# Side-chain changes in a minibinder against 5-methylcytosine-specific restriction enzyme A

The starting design is a 90-residue minibinder that sets its first and fourth helices against a largely loop-built surface of 5-methylcytosine-specific restriction enzyme A from Comamonadaceae. The target sequence may represent a single domain of the enzyme.

Target sequence: MTGRRLQKARAELFARDPLCAECKRHGRVTLATQRDHIVPLEEGGADDDANVQGLCRDCHDTKSQAERERGQRRARGGGWAGYMEGG

Starting design: QSLREQLAEITLELMEMAASPEKAREYKRKARKIIRKAEREELPSSSEREKARVQLRMLREIRELVRGNPKLASGIAEMMDIVRAVGASQ

On helix 1 of the binder, L7 touches target V29, I10 touches V29 and L31, and L14 touches L31. On helix 4, K71 meets target A15, while M79 and I82 both rest against target V29. Binder E78 lies on target P18 and L19, close to the like charge of target D17.

All structures and binding effects here are computed, not measured, and may be mistaken. Each design makes one change to the incumbent, the best design so far.

## I82V

Binder I82, which touches target V29 from helix 4, is shortened to valine. The design is predicted to bind more weakly than the start, and the change is dropped. No reliable bound arrangement emerges, so the cause is uncertain, although the lost methyl group may be needed to reach the target loop.

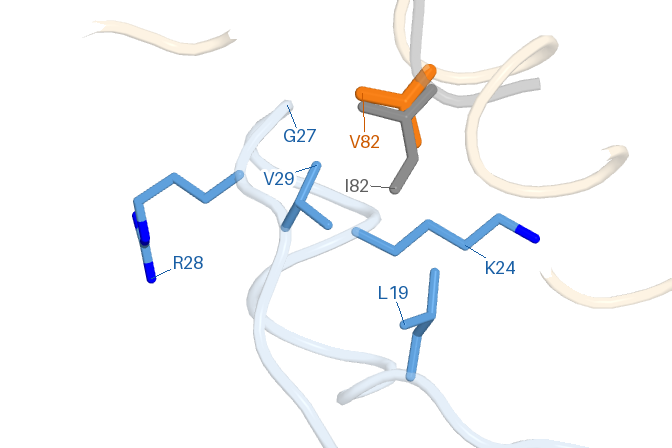
I82V overlaid on the earlier design's pose, with the old side chain in gray, the new one in orange, and target L19, K24, G27, R28 and V29 in blue. In every panel, a dashed line is a polar contact in that particular model; the discussion ignores those that don't recur across predictions.

## E78F

Phenylalanine replaces binder E78, the helix 4 residue lying on target P18 and L19 near D17. The predicted effect is negative, and the start remains the incumbent. The variant cannot be placed with confidence. Any relief of charge repulsion is apparently outweighed, perhaps by the difficulty of fitting a rigid ring here.

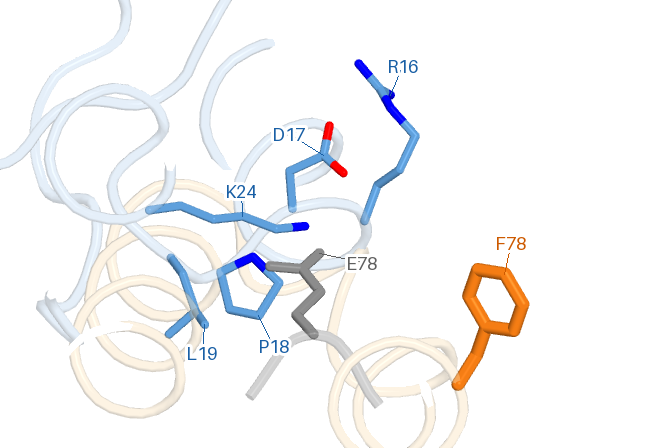
E78F overlaid on the earlier pose, beside target R16, D17, P18, L19 and K24.

## G75V

G75, on binder helix 4, only grazes target P18 and is changed to valine. Predicted affinity increases greatly, and this design becomes the incumbent. V75 nestles against target P18 and L19, probably filling a gap with nonpolar surface; replacing glycine may also steady the helix. The binder shifts on the target, and in the new incumbent its E78 forms a salt bridge with target K24.

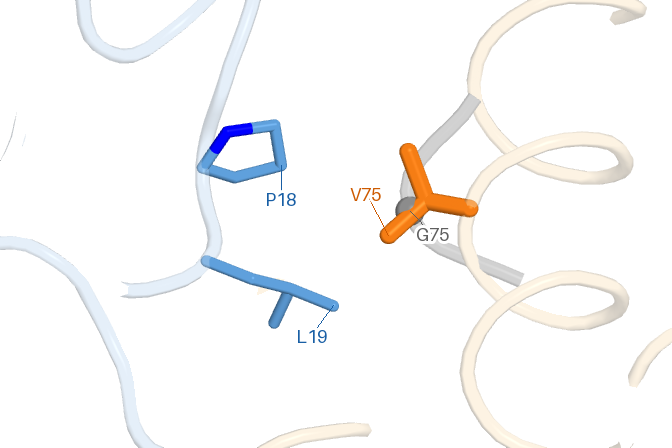
G75V with target P18 and L19.

## I82W

Binder I82, now in contact with target K24, G27 and V29, is enlarged to tryptophan. This design is predicted to bind much more weakly and is set aside. It yields no dependable model of the complex, but the indole ring is plausibly too large for the space beside the loop.

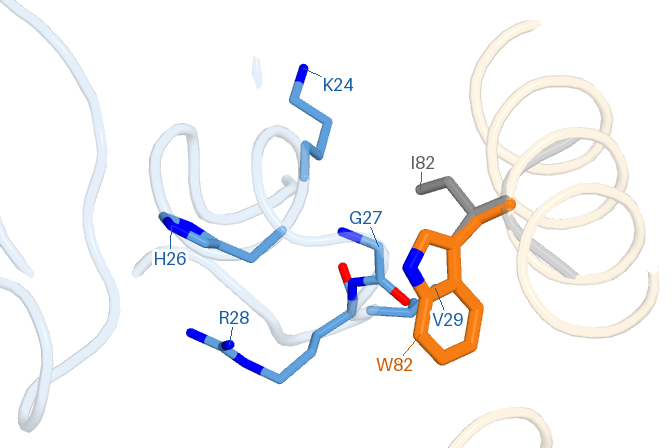
I82W superimposed on the earlier pose, near target K24, H26, G27, R28 and V29.

## I82T

Threonine takes the place of the same isoleucine, against target K24, G27 and V29. Predicted affinity decreases sharply, so I82 stays. The binding geometry is unresolved. Threonine keeps the β-branch but is shorter and carries a hydroxyl, which probably makes it a poor partner for the target's valine.

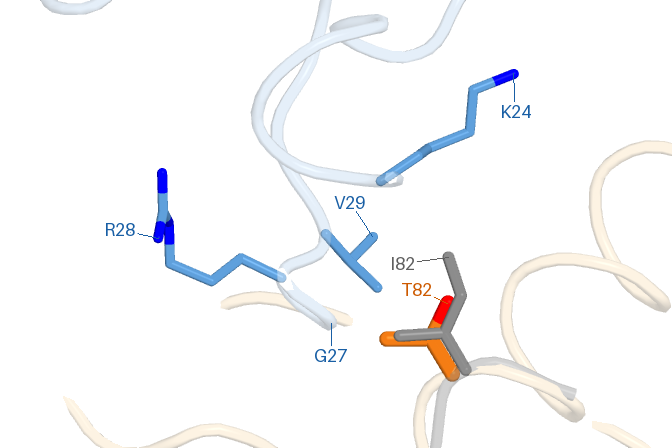
I82T laid onto the earlier pose, with target K24, G27, R28 and V29.

## E78V

Binder E78, which lies against target L19 and K24 and pairs with the lysine's charge, becomes valine. The change is predicted to be very harmful and is not kept. No trustworthy pose shows why, but a short, neutral side chain cannot supply glutamate's reach or its salt bridge.

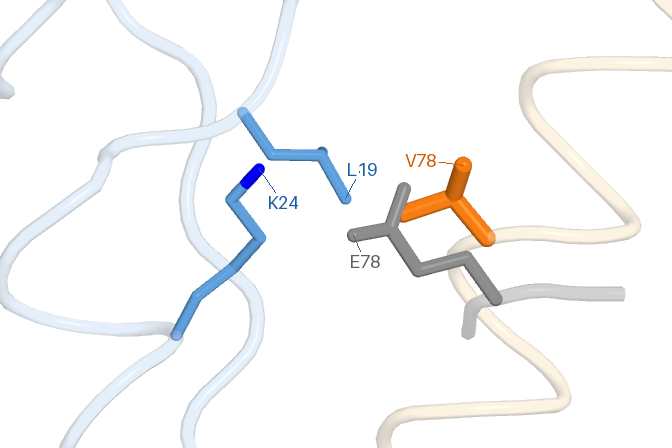
E78V with target L19 and K24.

## L14Y

On helix 1, binder L14 touches target P18 and L31 and is exchanged for tyrosine. The design is predicted to bind more weakly, so leucine is retained. Y14 keeps the P18 contact and hydrogen-bonds to the backbone of target A15, but no longer meets L31. The new bond may not repay the cost of accommodating a larger, more polar group.

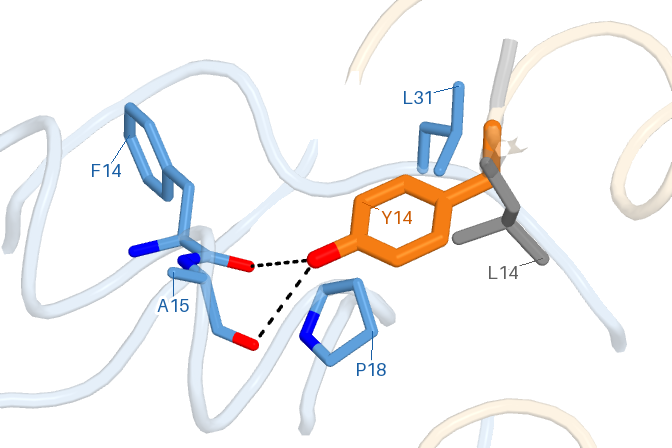
L14Y among target F14, A15, P18 and L31.

## I82L

Binder I82 is swapped for its isomer leucine at the site formed by target K24, G27 and V29. The predicted effect is strongly negative, and the incumbent stands. The variant has no well-defined placement. Because size and hydrophobicity hardly change, the site seems to select for isoleucine's particular shape, a reading that also fits the valine, threonine and tryptophan results.

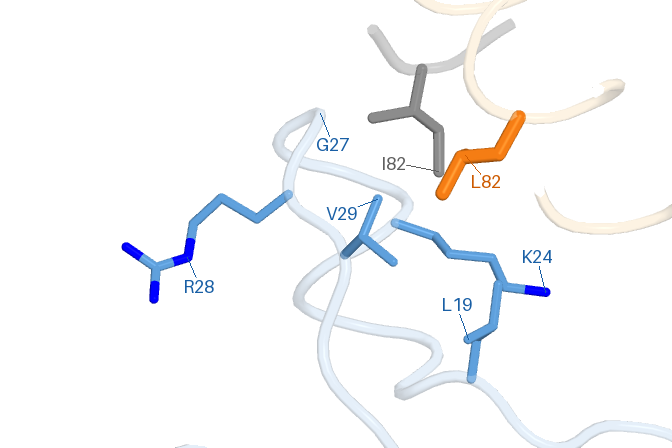
I82L with target L19, K24, G27, R28 and V29.

## S74R

S74, on binder helix 4, has no persistent contact with the target and is changed to arginine. The design is predicted to bind more tightly and becomes the incumbent, carrying G75V with it. R74 hydrogen-bonds to the backbone of target R16, and binder Q6 gains a hydrogen bond to the backbone of target V29. Arginine's length probably lets it span a distance that serine cannot.

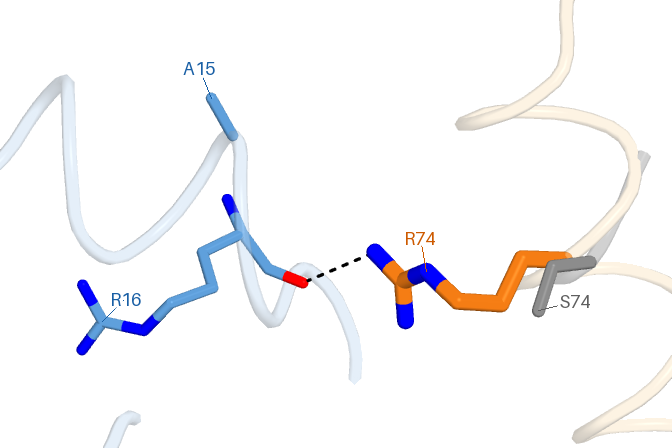
S74R with target A15 and R16.

## E13L

Leucine replaces binder E13, which rests on target L31 from helix 1. Predicted affinity decreases steeply, and the change is discarded. L13 touches target P18 and L31, but the binder moves. Its E9 gains contact with target L31, including a backbone hydrogen bond, and its E78 meets target L19, while its Q6, L7 and I10 all lose their hold on target V29. The gains seem to come at the greater cost of drawing helix 1 away from that valine.

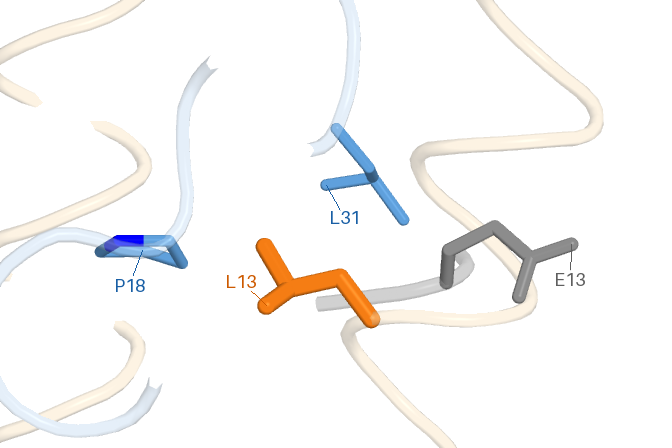
E13L with target P18 and L31.

## A18F

Binder A18, further along helix 1, makes no lasting contact with the target and becomes phenylalanine. The change is predicted to be helpful and joins G75V and S74R in the incumbent. F18 lies against target A15 and P18. Elsewhere, binder E78 gains contact with target L19, and binder L14 parts from target L31. The ring probably extends the interface over nonpolar surface beyond alanine's reach, and aromatic rings generally pair well with proline.

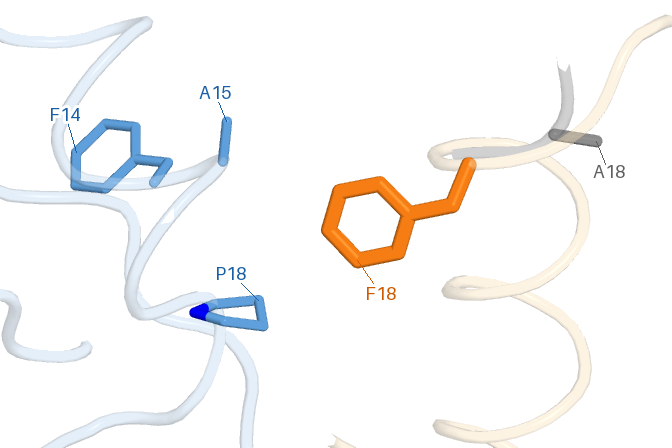
A18F beside target F14, A15 and P18.

## I10S

Binder I10, which spans target V29, T30 and L31 from helix 1, is reduced to serine. Predicted affinity is essentially unchanged, and the incumbent is kept. S10 only brushes those residues, but binder Q6 now leans on target V29 and binder L14 returns to target L31. These neighbours may compensate for the missing bulk.

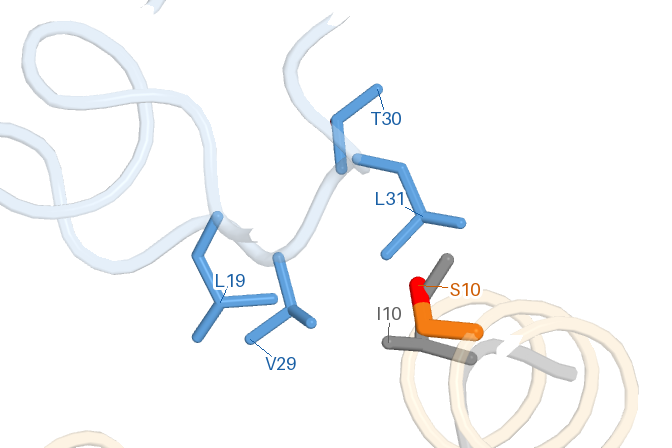
I10S with target L19, V29, T30 and L31.

## M79Q

Glutamine is substituted for binder M79, a helix 4 contact of target V29. The design is predicted to bind far more weakly and is not carried forward. Its position on the target is uncertain. As the two side chains are similar in length, the likely problem is a polar amide in a nonpolar setting.

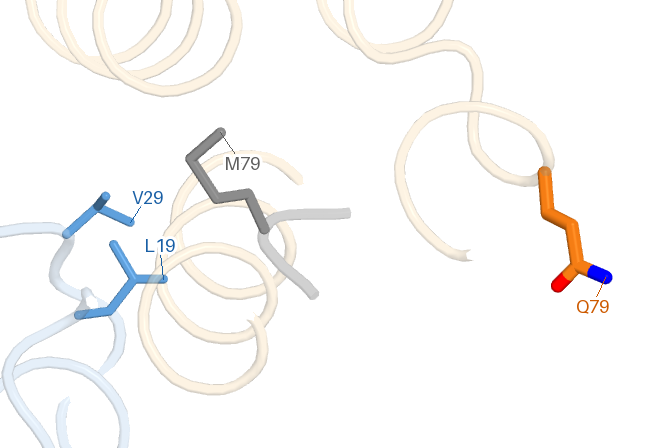
M79Q overlaid on the earlier pose, with target L19 and V29.

## E78R

Binder E78, touching target L19 and salt-bridged to target K24, is changed to arginine. The predicted effect is strongly negative, so glutamate remains. There is no reliable complex to inspect, but reversing the charge would be expected to turn attraction to the lysine into repulsion.

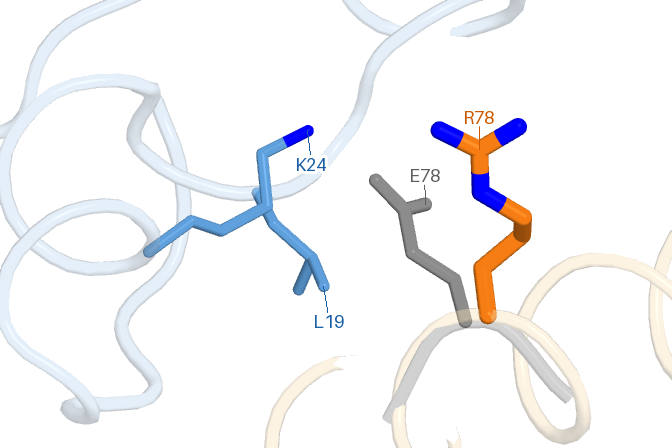
E78R superimposed on the earlier pose, with target L19 and K24.

## M79I

Isoleucine replaces binder M79 against target V29. The change is predicted to be harmless but offers no clear advantage, and methionine is kept. I79 touches target L19 as well as V29, and binder L14 regains target L31. Meanwhile, binder Q6 loses its hydrogen bond and binder I10 leaves target T30. Taken with M79Q, this suggests that nonpolar character matters more here than exact shape.

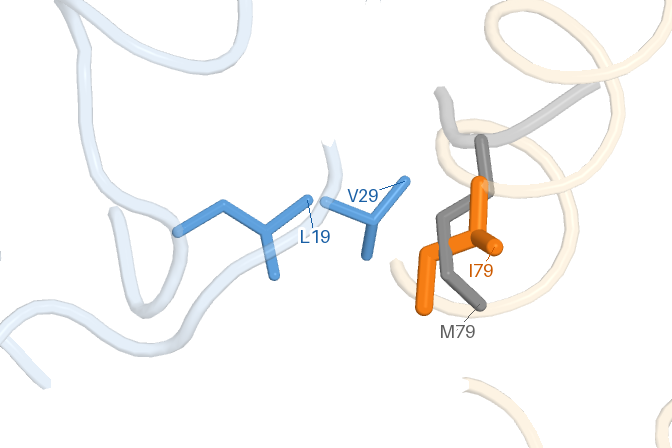
M79I with target L19 and V29.

## V75M

Binder V75, seated on target P18 and L19, is lengthened to methionine. Predicted affinity decreases, and valine stays. M75 keeps the proline contact but loses the leucine. Neither glycine nor methionine engages both target residues, so a compact, branched side chain appears to suit this space.

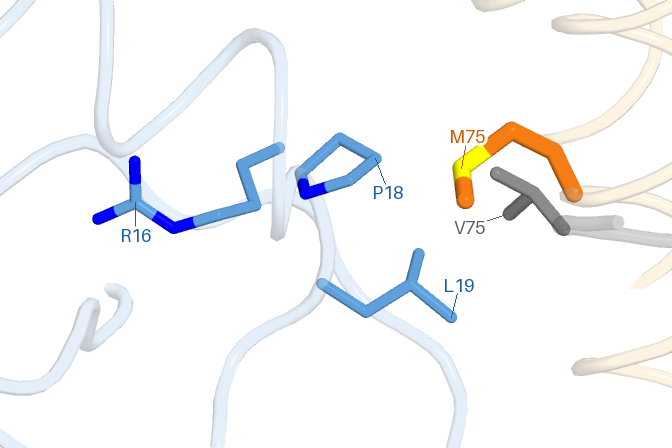
V75M with target R16, P18 and L19.

## E78F alongside A18F, S74R and G75V

Phenylalanine again replaces binder E78, which in this incumbent contacts target L19 and forms the salt bridge with target K24. The design is predicted to bind much more weakly and is set aside, with no dependable pose. Loss of the charge pair probably contributes, although it cannot be the whole explanation, since glutamate is also preferred in the starting design, where that bridge is absent.

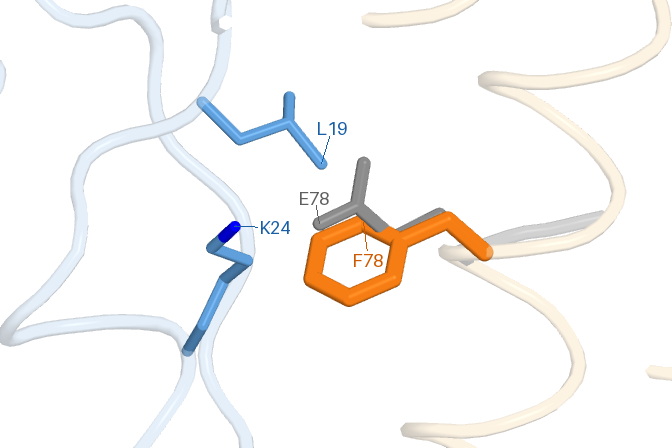
E78F laid onto the incumbent's pose, with target L19 and K24.

## F18I

Binder F18, which covers target A15 and P18, is changed to isoleucine. The change is predicted to be very harmful, and phenylalanine is retained. I18 makes no consistent contact with the target, and binder Q6 loses its hydrogen bond to target V29, although binder L14 recovers target L31. Like alanine, isoleucine seems to lack the reach of the ring, so hydrophobicity alone is unlikely to suffice.

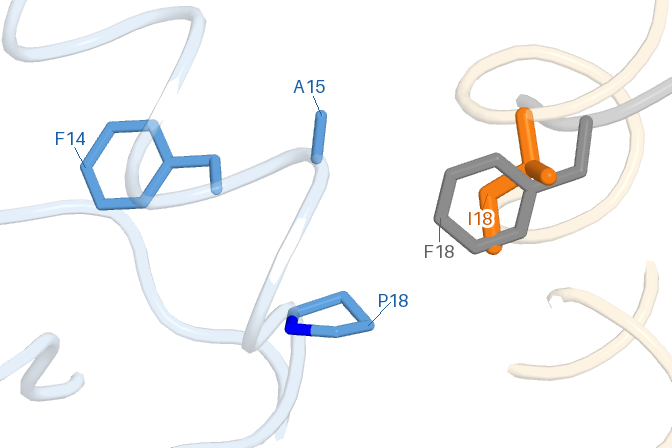
F18I beside target F14, A15 and P18.

## A18F, S74R and G75V together

The best design of the series carries A18F, S74R and G75V. It is predicted to bind far more tightly than the start, and its interface is modelled with confidence.

Final design: QSLREQLAEITLELMEMFASPEKAREYKRKARKIIRKAEREELPSSSEREKARVQLRMLREIRELVRGNPKLARVIAEMMDIVRAVGASQ

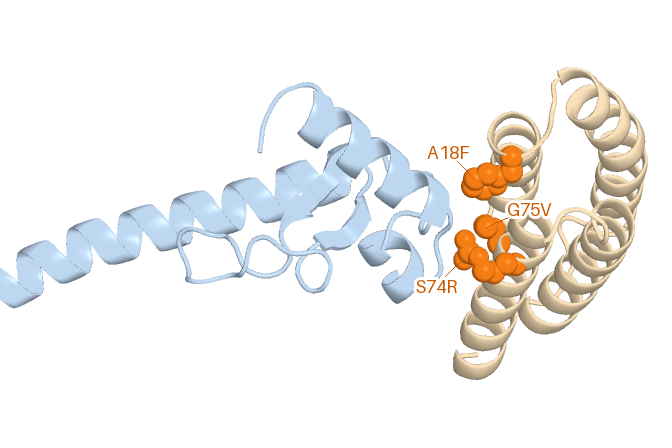
The whole final complex, with the target in pale blue, the binder in pale orange and the side chains that differ from the start as orange spheres.

The predictions favor a binder that covers target P18, L19, V29 and L31 with closely fitted side chains. On binder helix 4, this means a compact valine at 75 against target P18 and L19, a nonpolar methionine or isoleucine at 79 against V29, and isoleucine at 82 against K24, G27 and V29. Polar contacts complete this face, with glutamate at 78 pairing with target K24 and arginine at 74 reaching the backbone of target R16.

On binder helix 1, the predictions favor phenylalanine at 18 over target A15 and P18, leucine over tyrosine at 14, and glutamate over leucine at 13, while position 10 tolerates serine. They argue against glycine or methionine at 75, a hydrophobic or positive residue at 78, a polar amide at 79, smaller aliphatic residues at 18 and even conservative replacements at 82. They also disfavor added hydrophobic contact that comes with moving helix 1 off target V29.